User: The target is Cupin from an unclassified Mesorhizobium, possibly a single domain of it.

Target sequence: MKVPGNWRAPVHAHTADYRAVVIKGLWAHWQMDGDEATKVELPPGSYWTQKANEMHDDACLSEMECVILLINDTPYETYFQK

Starting antibody Fv, numbered sequentially along each chain: VH: QVQLQQSRAELARPGASVKMSCKASGYTDTDFAIQWVKQRPGQALEWIGYIDIDDGETKNNQKFKDKATLTADKSSSTAYMQLSSLTSDDSAVYYCARDRYIRGYWGQGTTLTVSS VL: DIVLTQSPAILSVTPGDSVSLSCRASQSIDMSLHWYQQRSHESPRLLITYGDELASGIPSRFSGNGSGTDFTLNINSVETEDFGMYFCQQKGNDPRTFGGGTKLEIK

This is the structural model for those sequences.
Amino acid sequence: MKVPGNWRAPVHAHTADYRAVVIKGLWAHWQMDGDEATKVELPPGSYWTQKANEMHDDACLSEMECVILLINDTPYETYFQK
Amino acid sequence: QVQLQQSRAELARPGASVKMSCKASGYTDTDFAIQWVKQRPGQALEWIGYIDIDDGETKNNQKFKDKATLTADKSSSTAYMQLSSLTSDDSAVYYCARDRYIRGYWGQGTTLTVSS
Amino acid sequence: DIVLTQSPAILSVTPGDSVSLSCRASQSIDMSLHWYQQRSHESPRLLITYGDELASGIPSRFSGNGSGTDFTLNINSVETEDFGMYFCQQKGNDPRTFGGGTKLEIK
């Protein structure tokens, strides 16, 4: 997955679990039920897991585009907070 | 503390080329890219492109593909922009800039004057 | 290219007034909108990133809101150092583009 530099997604969730690794750029991934002060900068090599049906958000924090390797055992759909 | 220091003002003739620089200091990050922006008085700002200083990868505005060439020197942490085939429309202030999350850094600008 | 339309072009106010500046995109740019201030004879500085997050060192009287196509920069109780130009930039679509700017001037 490649996204533009200085980009932020709408708040969303997925219908299945996934795992991810940052390949290039500076990433951020955080839960909507958490404190925004826990938003952690994720440099290349960072790894995280995301459970199905939990609302979260993502951003590319670097000026350059971000490259994220997504790993999922089953296909999933993305849905947004209304 | 990140700082972006740009090269001095340039005076050039039509048809010439100029190369300006943007030296970065005070950073330890692995995600270092510099965007270049053109500002003419009374006109909208224009994005020229960006360059990753570490690997030299660029993203360029197609409008400037035959005008601006972006390069970098990793060892000196310096980005360069060369403007070719100069015309009076190239007279502007040129900025280098970098946003990293909530921290934004802009150089002081380099003024280019193209006159016959 | 994504066109960003800033309005108004000029906004004349008295210090202490509260104002809102608009930036509208010709198509959705998600949250990839950034606001910059440029005082006379200065370089731009980052005010708001991702539409609504306050940049480091920026006073809390500045705020941003919006998503998709309609974005607003709010200044609560304008101070004398706030007069100058305000630009929005979208970074979500290639090429990146700027709005035409709003001049905030003293009435």

All structures and binding outcomes here are computed by a model, not measured.

True or false: compared with the starting design, heavy Tyr101Asp changes predicted binding very little.

Expert: False; predicted binding deteriorates sharply. Heavy Tyr101, in CDR-H3, lies against the target's Leu61, shares a backbone hydrogen bond with it, and hydrogen-bonds to the target's Lys39. The variant cannot be placed reliably, but a small, charged aspartate is probably a poor substitute for a ring covering leucine. The starting design remains the parent sequence, the best so far.

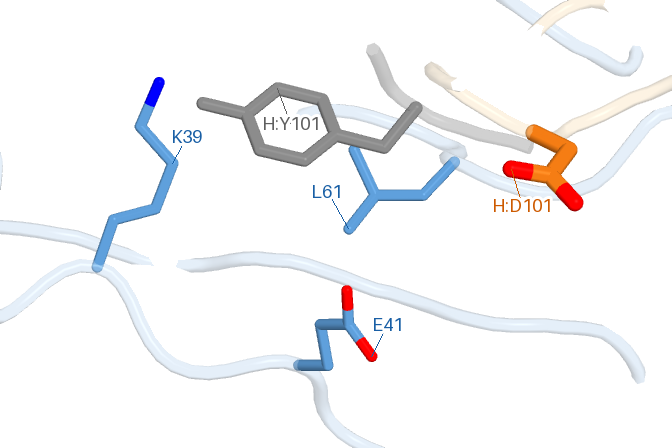
Heavy Tyr101Asp overlaid on the earlier pose, with the old side chain gray, the new one orange, and target Lys39, Glu41 and Leu61 blue. Throughout, dashed lines are the polar contacts of just the one model drawn; the text follows the consensus of the predictions, so the two can differ.

User: Are heavy Asp31Tyr, heavy Arg103Ser and light Arg96Tyr together expected to increase affinity?

Expert: No; a decrease is expected, so they are dropped. Light Arg96 forms a salt bridge with the target's Glu63. Tyrosine hydrogen-bonds to that residue and the target's Asn6, but cannot balance the charge, which may be the cost. The pose shifts, with heavy 31 trading the target's Leu26 for Met64, while heavy 103 makes no stable contact either way.

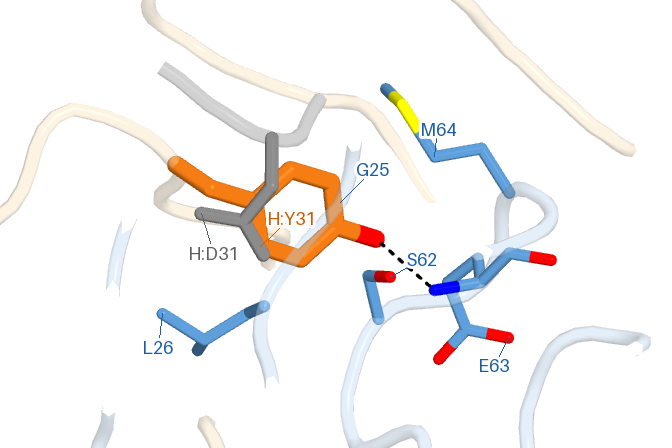
Heavy Asp31Tyr near target Leu26, Ser62, Glu63 and Met64.

User: If we introduced heavy Asp31Ser, heavy Arg98Gly and light Ser32Thr, should we expect improvement?

Expert: No, expect a steep decline, and the parent sequence stands. Heavy Asp31 rests on the target's Leu26 and Ser62, heavy Arg98 grazes its Glu63, and light Ser32 sits against its Trp7. No dependable pose emerges. Glycine might loosen the base of CDR-H3, or threonine might crowd the tryptophan, but these effects cannot be separated.

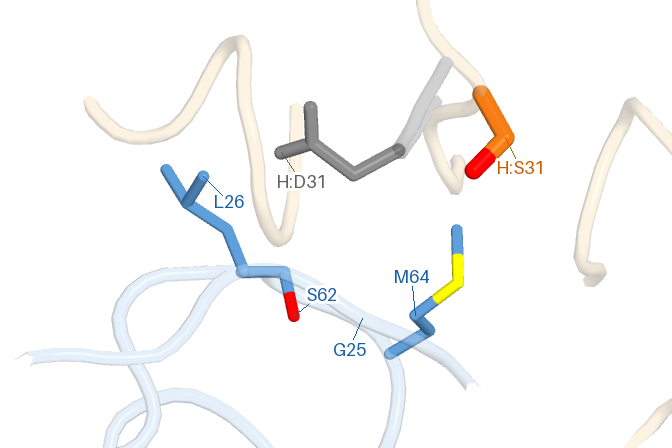
Heavy Asp31Ser overlaid on the earlier pose, near target Gly25, Leu26, Ser62 and Met64.

User: Is the heavy Ile102Leu variant predicted to be the better binder?

Expert: Yes, predicted better, and it becomes the parent sequence. Neither side chain touches the target consistently, so the contacts do not explain the gain. Moving the branch point away from the backbone might help CDR-H3 settle in this pose.

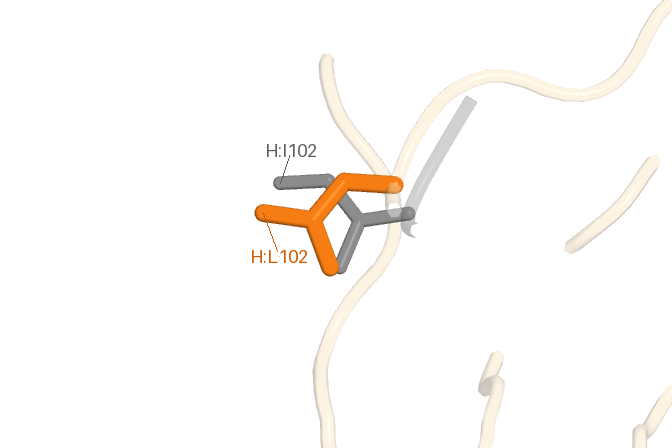
Heavy Ile102Leu, with no target residue close enough to draw.

User: True or false: heavy Arg98Lys, light Ser32Leu and light Gly92Ser would boost predicted affinity.

Expert: False; predicted affinity falls a long way, and the set is discarded. Light Ser32 now hydrogen-bonds to the backbone of the target's Arg8 as well as touching its Trp7. Leucine has no hydroxyl and needs more room. Light Gly92 only brushes the target's Pro4 and Trp7, and heavy Arg98 its Glu63. With the variant's placement uncertain, crowding near the tryptophan is only a possibility.

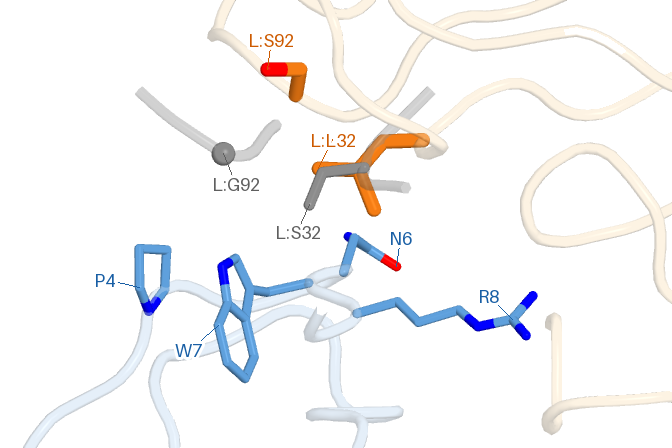
Light Ser32Leu and Gly92Ser near target Pro4, Asn6, Trp7 and Arg8.

User: What's the verdict on heavy Tyr50Phe, heavy Tyr101Met and light Ser32Ile?

Expert: Unfavourable, with much weaker predicted binding and no trustworthy pose, so none is kept. Heavy Tyr50 touches the target's Met64 and hydrogen-bonds to its Glu65 backbone, which a phenylalanine ring cannot do. Heavy 101 loses the ring lying against the target's Lys39 and Leu61, and light 32 again loses its hydroxyl. Any of these could contribute.

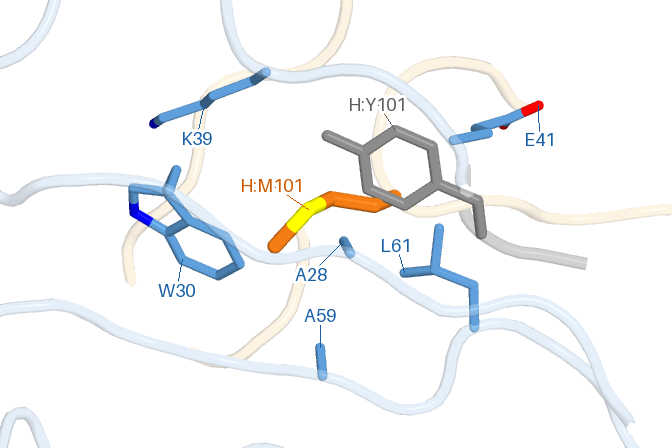
Heavy Tyr101Met near target Ala28, Trp30, Lys39 and Leu61.

User: True or false: compared with the parent sequence, heavy Tyr101Trp changes predicted binding very little.

Expert: False; predicted binding deteriorates, and tyrosine stays. Tryptophan keeps the contacts with the target's Leu61, but leaves its Lys39 for Asn6, Trp7 and Arg8. Light Asp30 also loses its hydrogen bond to the target's Trp7. The larger ring seems to intrude where the light chain already sits, suggesting that aromatic character alone is not enough.

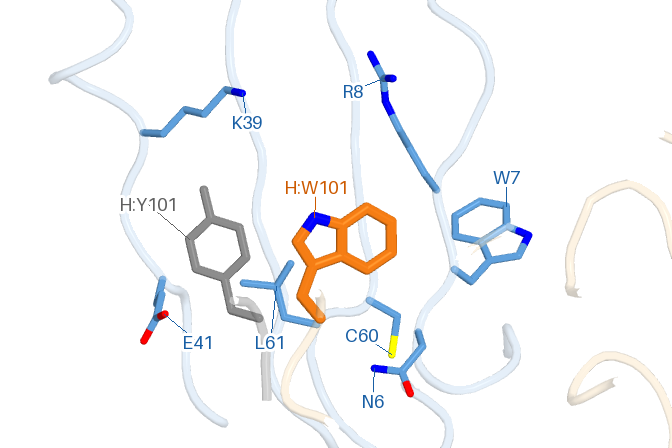
Heavy Tyr101Trp near target Asn6, Trp7, Arg8, Lys39 and Leu61.

User: Is heavy Arg100Leu expected to increase affinity?

Expert: No; no real change is expected, so it is not adopted. Arginine leans on the target's Leu26 and forms a salt bridge with its Glu41. Leucine gives up the bridge, keeps the Leu26 contact and adds the target's Ser62. Heavy Thr30 gains packing while heavy Tyr50 and Asp52 lose some. Either the bridge is worth little or the new contacts offset it.

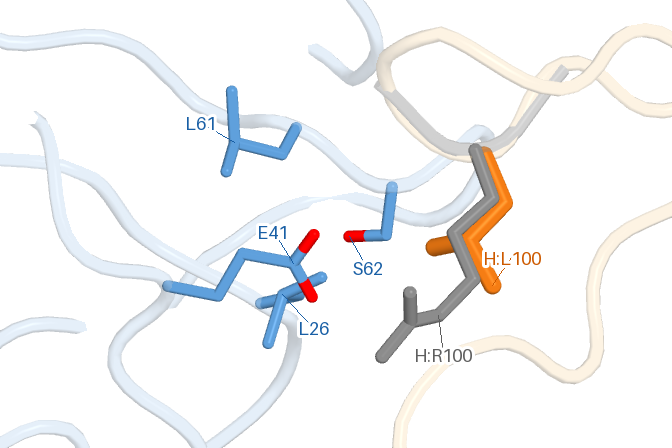
Heavy Arg100Leu near target Leu26, Glu41, Leu61 and Ser62.

User: If we introduced heavy Asp31Tyr, heavy Arg100Leu and light Arg96Lys, should we expect improvement?

Expert: No, expect a decline; the parent sequence is unchanged. Light Lys96 keeps the salt bridge to the target's Glu63 but not the hydrogen bond to its backbone, which heavy Tyr31 now engages. Heavy Leu100 touches the target's Leu26, Glu41 and Leu61, and the shifted pose takes heavy Ala33 off its Glu63 and Met64. Heavy Asp31Tyr has now featured in two predicted declines, though never alone.

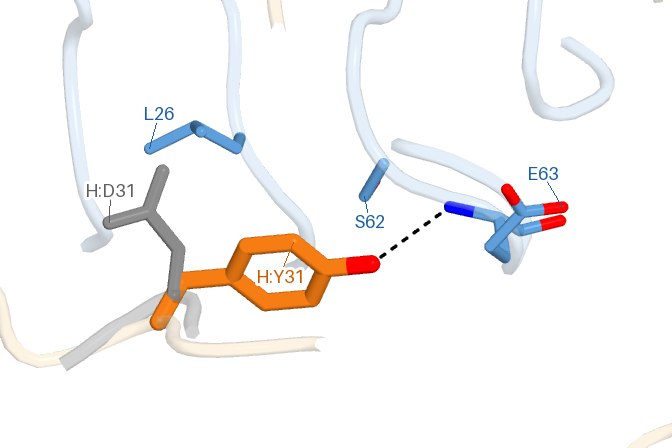
Heavy Asp31Tyr near target Leu26, Ser62 and Glu63, with the old binder overlaid on the new pose.

User: Is the variant with heavy Asp31Ala, heavy Phe32Leu and light Lys91Thr predicted to be the better binder?

Expert: No, predicted far worse, and it is set aside. Light Lys91 packs against and hydrogen-bonds to the target's Asn6, and pairs with its Glu63. Short, neutral threonine is unlikely to do both, though no reliable pose confirms this. The heavy mutations may matter too: Asp31 contacts the target's Gly25, Leu26 and Ser62, and Phe32 skims its Met64.

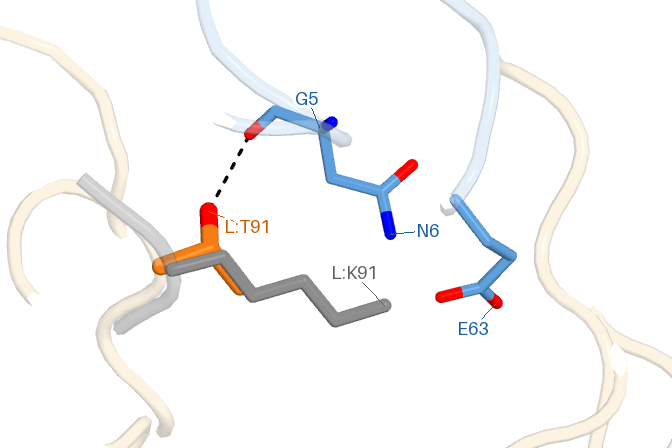
Light Lys91Thr near target Gly5, Asn6 and Glu63.

User: True or false: heavy Asp99Ile, light Ser32Lys and light Tyr50Asp would boost predicted affinity.

Expert: False; predicted affinity drops heavily, leaving the parent sequence in place. Light Tyr50 spans the target's Asn6, Trp7, Arg8 and Leu61 and hydrogen-bonds to its Cys60 backbone, a surface aspartate could hardly cover. Light Lys32 would bring positive charge near the target's Arg8. Heavy Asp99 bonds through its backbone to the target's Asn6 and Glu63, and isoleucine might disturb that while relieving repulsion from the glutamate. The pose is too uncertain to distinguish these causes.

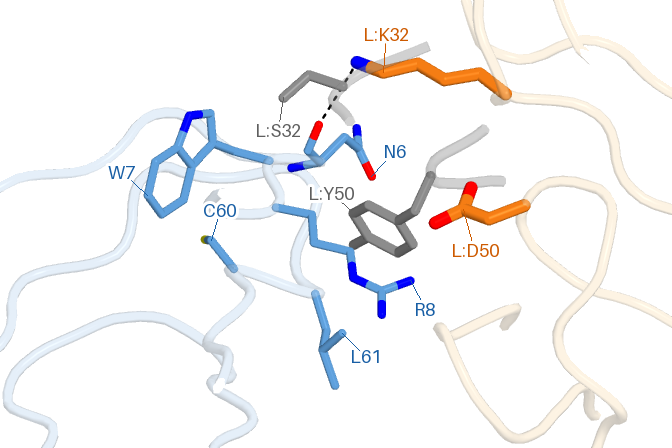
Light Tyr50Asp and Ser32Lys near target Asn6, Trp7, Arg8 and Leu61.

User: What's the verdict on heavy Tyr101Phe, light Asp30Glu and light Arg96Lys?

Expert: Favourable: predicted binding improves, and all three enter the parent sequence. The pose shifts, and heavy Phe101 adds the target's Ala28 and Trp30 to its contacts with Lys39 and Leu61, while losing the backbone hydrogen bond. A ring without a hydroxyl plausibly suits this largely nonpolar patch. Light Lys96 retains the salt bridge to the target's Glu63. Light 30 gives up a hydrogen bond to the target's Trp7 and contact with its Pro10, now only grazing the tryptophan. The credit belongs to the set.

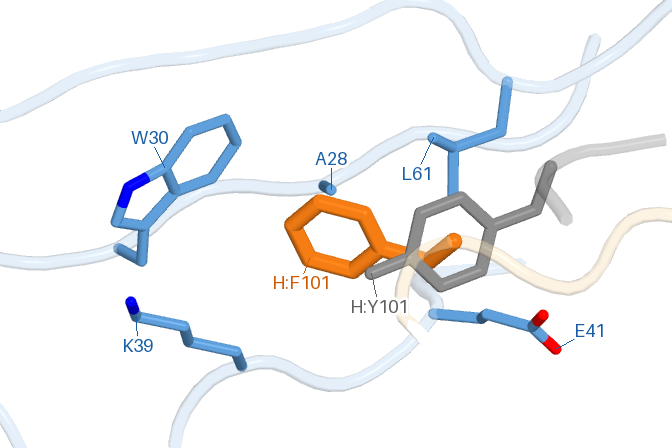
Heavy Tyr101Phe near target Ala28, Trp30, Lys39 and Leu61.

User: True or false: compared with the parent sequence, heavy Leu102Pro changes predicted binding very little.

Expert: False; predicted binding deteriorates greatly, so leucine is retained. In the current pose, heavy Leu102 rests against the target's Glu36 and Lys39. Proline holds neither, the binder shifts, and heavy Gln35 loses its hydrogen bond to the target's Glu63. Proline's restricted backbone probably reshapes CDR-H3 right beside heavy Phe101.

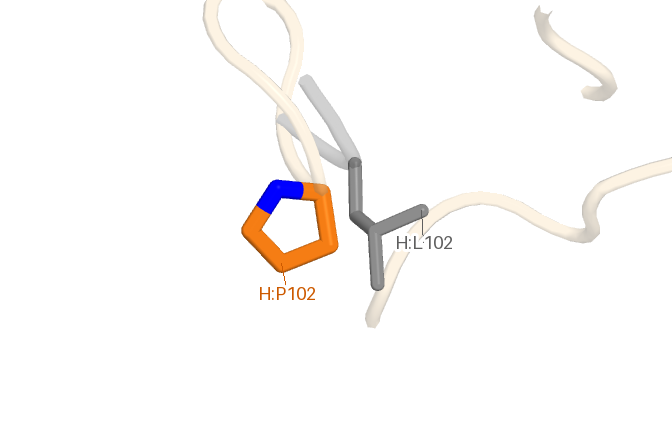
Heavy Leu102Pro, with the old binder overlaid on the new pose and no target residue close enough to draw.

User: Are heavy Phe32Tyr, heavy Arg100Leu and light Met31Phe together expected to increase affinity?

Expert: Yes, an increase is expected, and this becomes the parent sequence. Light Met31 touches only the target's Arg8, whereas phenylalanine extends across Arg8, Ala9 and Pro10, a surface suited to a flat ring. Heavy Leu100 stays against the target's Glu41 while heavy Arg103 takes over the salt bridge. Heavy 32 has no lasting contact before or after. The wider packing is a plausible source of the gain, but is not tested alone.

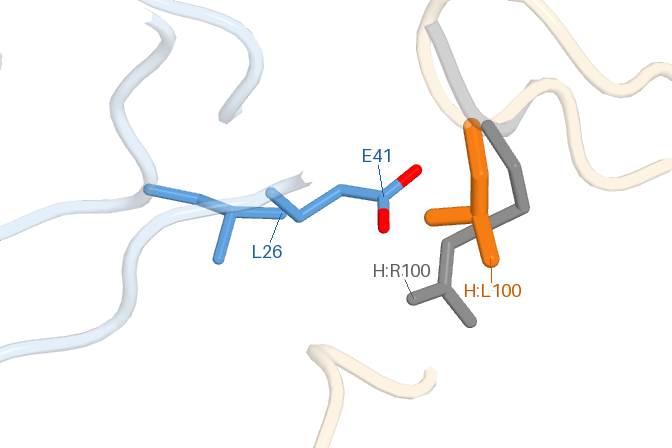
Heavy Arg100Leu near target Leu26 and Glu41.

User: If we introduced heavy Leu102Ile, should we expect improvement?

Expert: No, expect no meaningful change, and leucine stays. Both isomers contact the target's Glu36 and Lys39, and heavy Arg103 gains a hydrogen bond to the Lys39 backbone without evident benefit. Leucine's earlier predicted advantage therefore seems to depend on the pose or surrounding sequence.

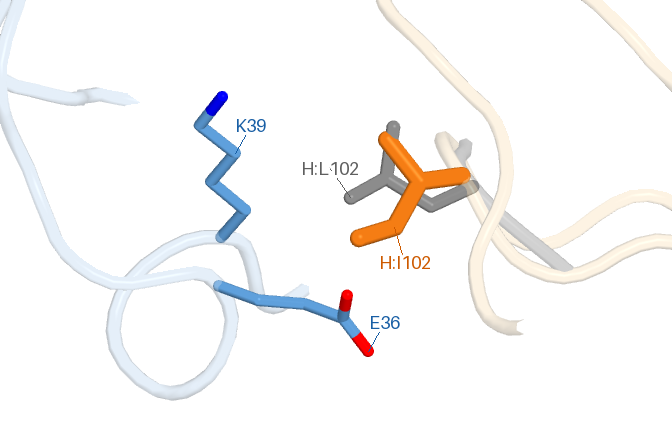
Heavy Leu102Ile near target Glu36 and Lys39.

User: Is the variant with heavy Tyr50Arg, heavy Leu102Lys and light Tyr50Arg predicted to be the better binder?

Expert: No, predicted much worse, with no credible pose, so it is dropped. Heavy Tyr50 now lies against the target's Glu63, and light Tyr50 covers its Asn6 to Arg8, Ala59 and Leu61. Both rings are lost. Light Arg50 would also approach the target's Arg8, and heavy Lys102 its Lys39, so repulsion may compound the lost packing.

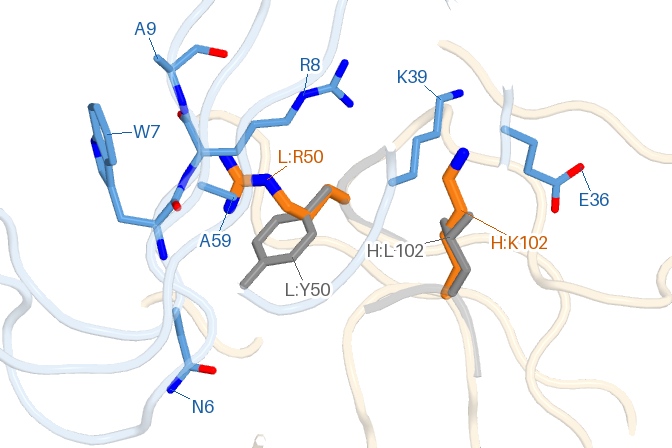
Light Tyr50Arg and heavy Leu102Lys overlaid on the earlier pose, near target Trp7, Arg8, Glu36 and Lys39.

User: True or false: heavy Arg103Tyr, light Phe31Met and light Glu53Leu would boost predicted affinity.

Expert: False; predicted affinity goes down, and the parent sequence holds. Light Glu53 forms salt bridges with the target's Arg8 and Lys39 and hydrogen-bonds to its Trp30, whereas leucine merely touches Arg8 and Trp30. Heavy 103 loses its bridge to the target's Glu41, and light Met31 no longer reaches its Ala9 and Pro10. Each loss could play a part.

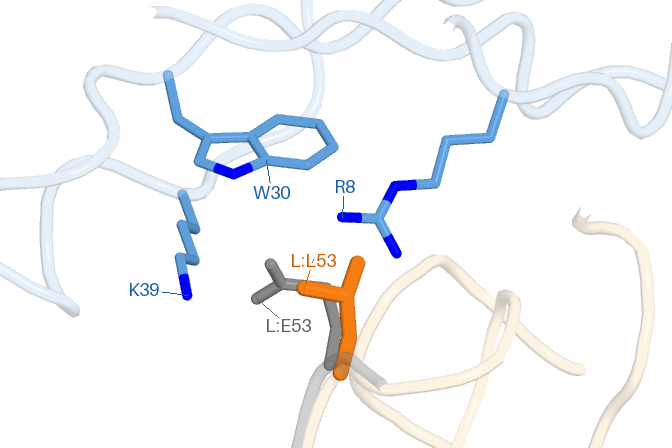
Light Glu53Leu near target Arg8, Trp30 and Lys39.

User: Which design comes out best overall?

Expert: The one from round 14, predicted to bind far better than the start, with a confidently modelled interface. It carries heavy Phe32Tyr, Arg100Leu, Tyr101Phe and Ile102Leu, plus light Asp30Glu, Met31Phe and Arg96Lys.

Its sequence: VH: QVQLQQSRAELARPGASVKMSCKASGYTDTDYAIQWVKQRPGQALEWIGYIDIDDGETKNNQKFKDKATLTADKSSSTAYMQLSSLTSDDSAVYYCARDLFLRGYWGQGTTLTVSS VL: DIVLTQSPAILSVTPGDSVSLSCRASQSIEFSLHWYQQRSHESPRLLITYGDELASGIPSRFSGNGSGTDFTLNINSVETEDFGMYFCQQKGNDPKTFGGGTKLEIK

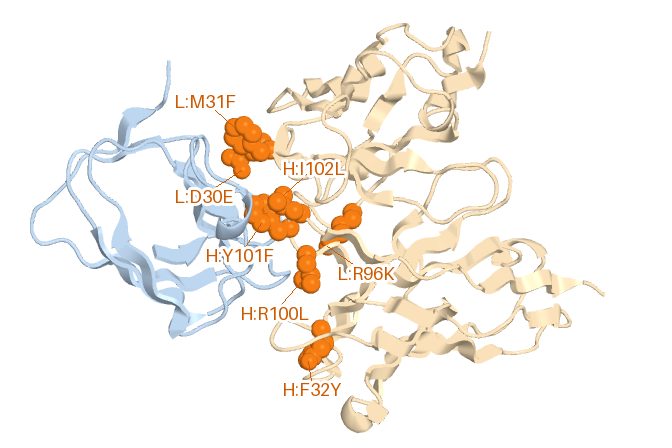
The whole final complex, with the target pale blue, the binder pale orange and side chains that differ from the start as orange spheres.

User: What does this target want from a binder?

Expert: The predictions favour well-fitted rings surrounded by complementary charges. Phenylalanine at heavy 101 covers the target's Ala28, Trp30, Lys39 and Leu61, with leucine or isoleucine beside it at heavy 102. Light Tyr50 and Phe31 together cover the target's Asn6 to Pro10.

Acidic light Asp52 and Glu53 meet the target's Arg8, with Glu53 also reaching its Lys39. Heavy Arg103 pairs with the target's Glu41, apparently leaving heavy 100 free to be leucine. The target's Glu63 takes a positive partner at light 96, supported by heavy Gln35 and Tyr50. Light Ser32 and Lys91, both against the target's Asn6, look worth keeping, although they are only ever changed in combinations.

The clearest things to avoid are aspartate or tryptophan at heavy 101 and proline at heavy 102. More tentatively, the predictions disfavour larger residues at light 32, charged replacements for light Tyr50, and removing the charges that face the target's Arg8, Lys39 and Glu63.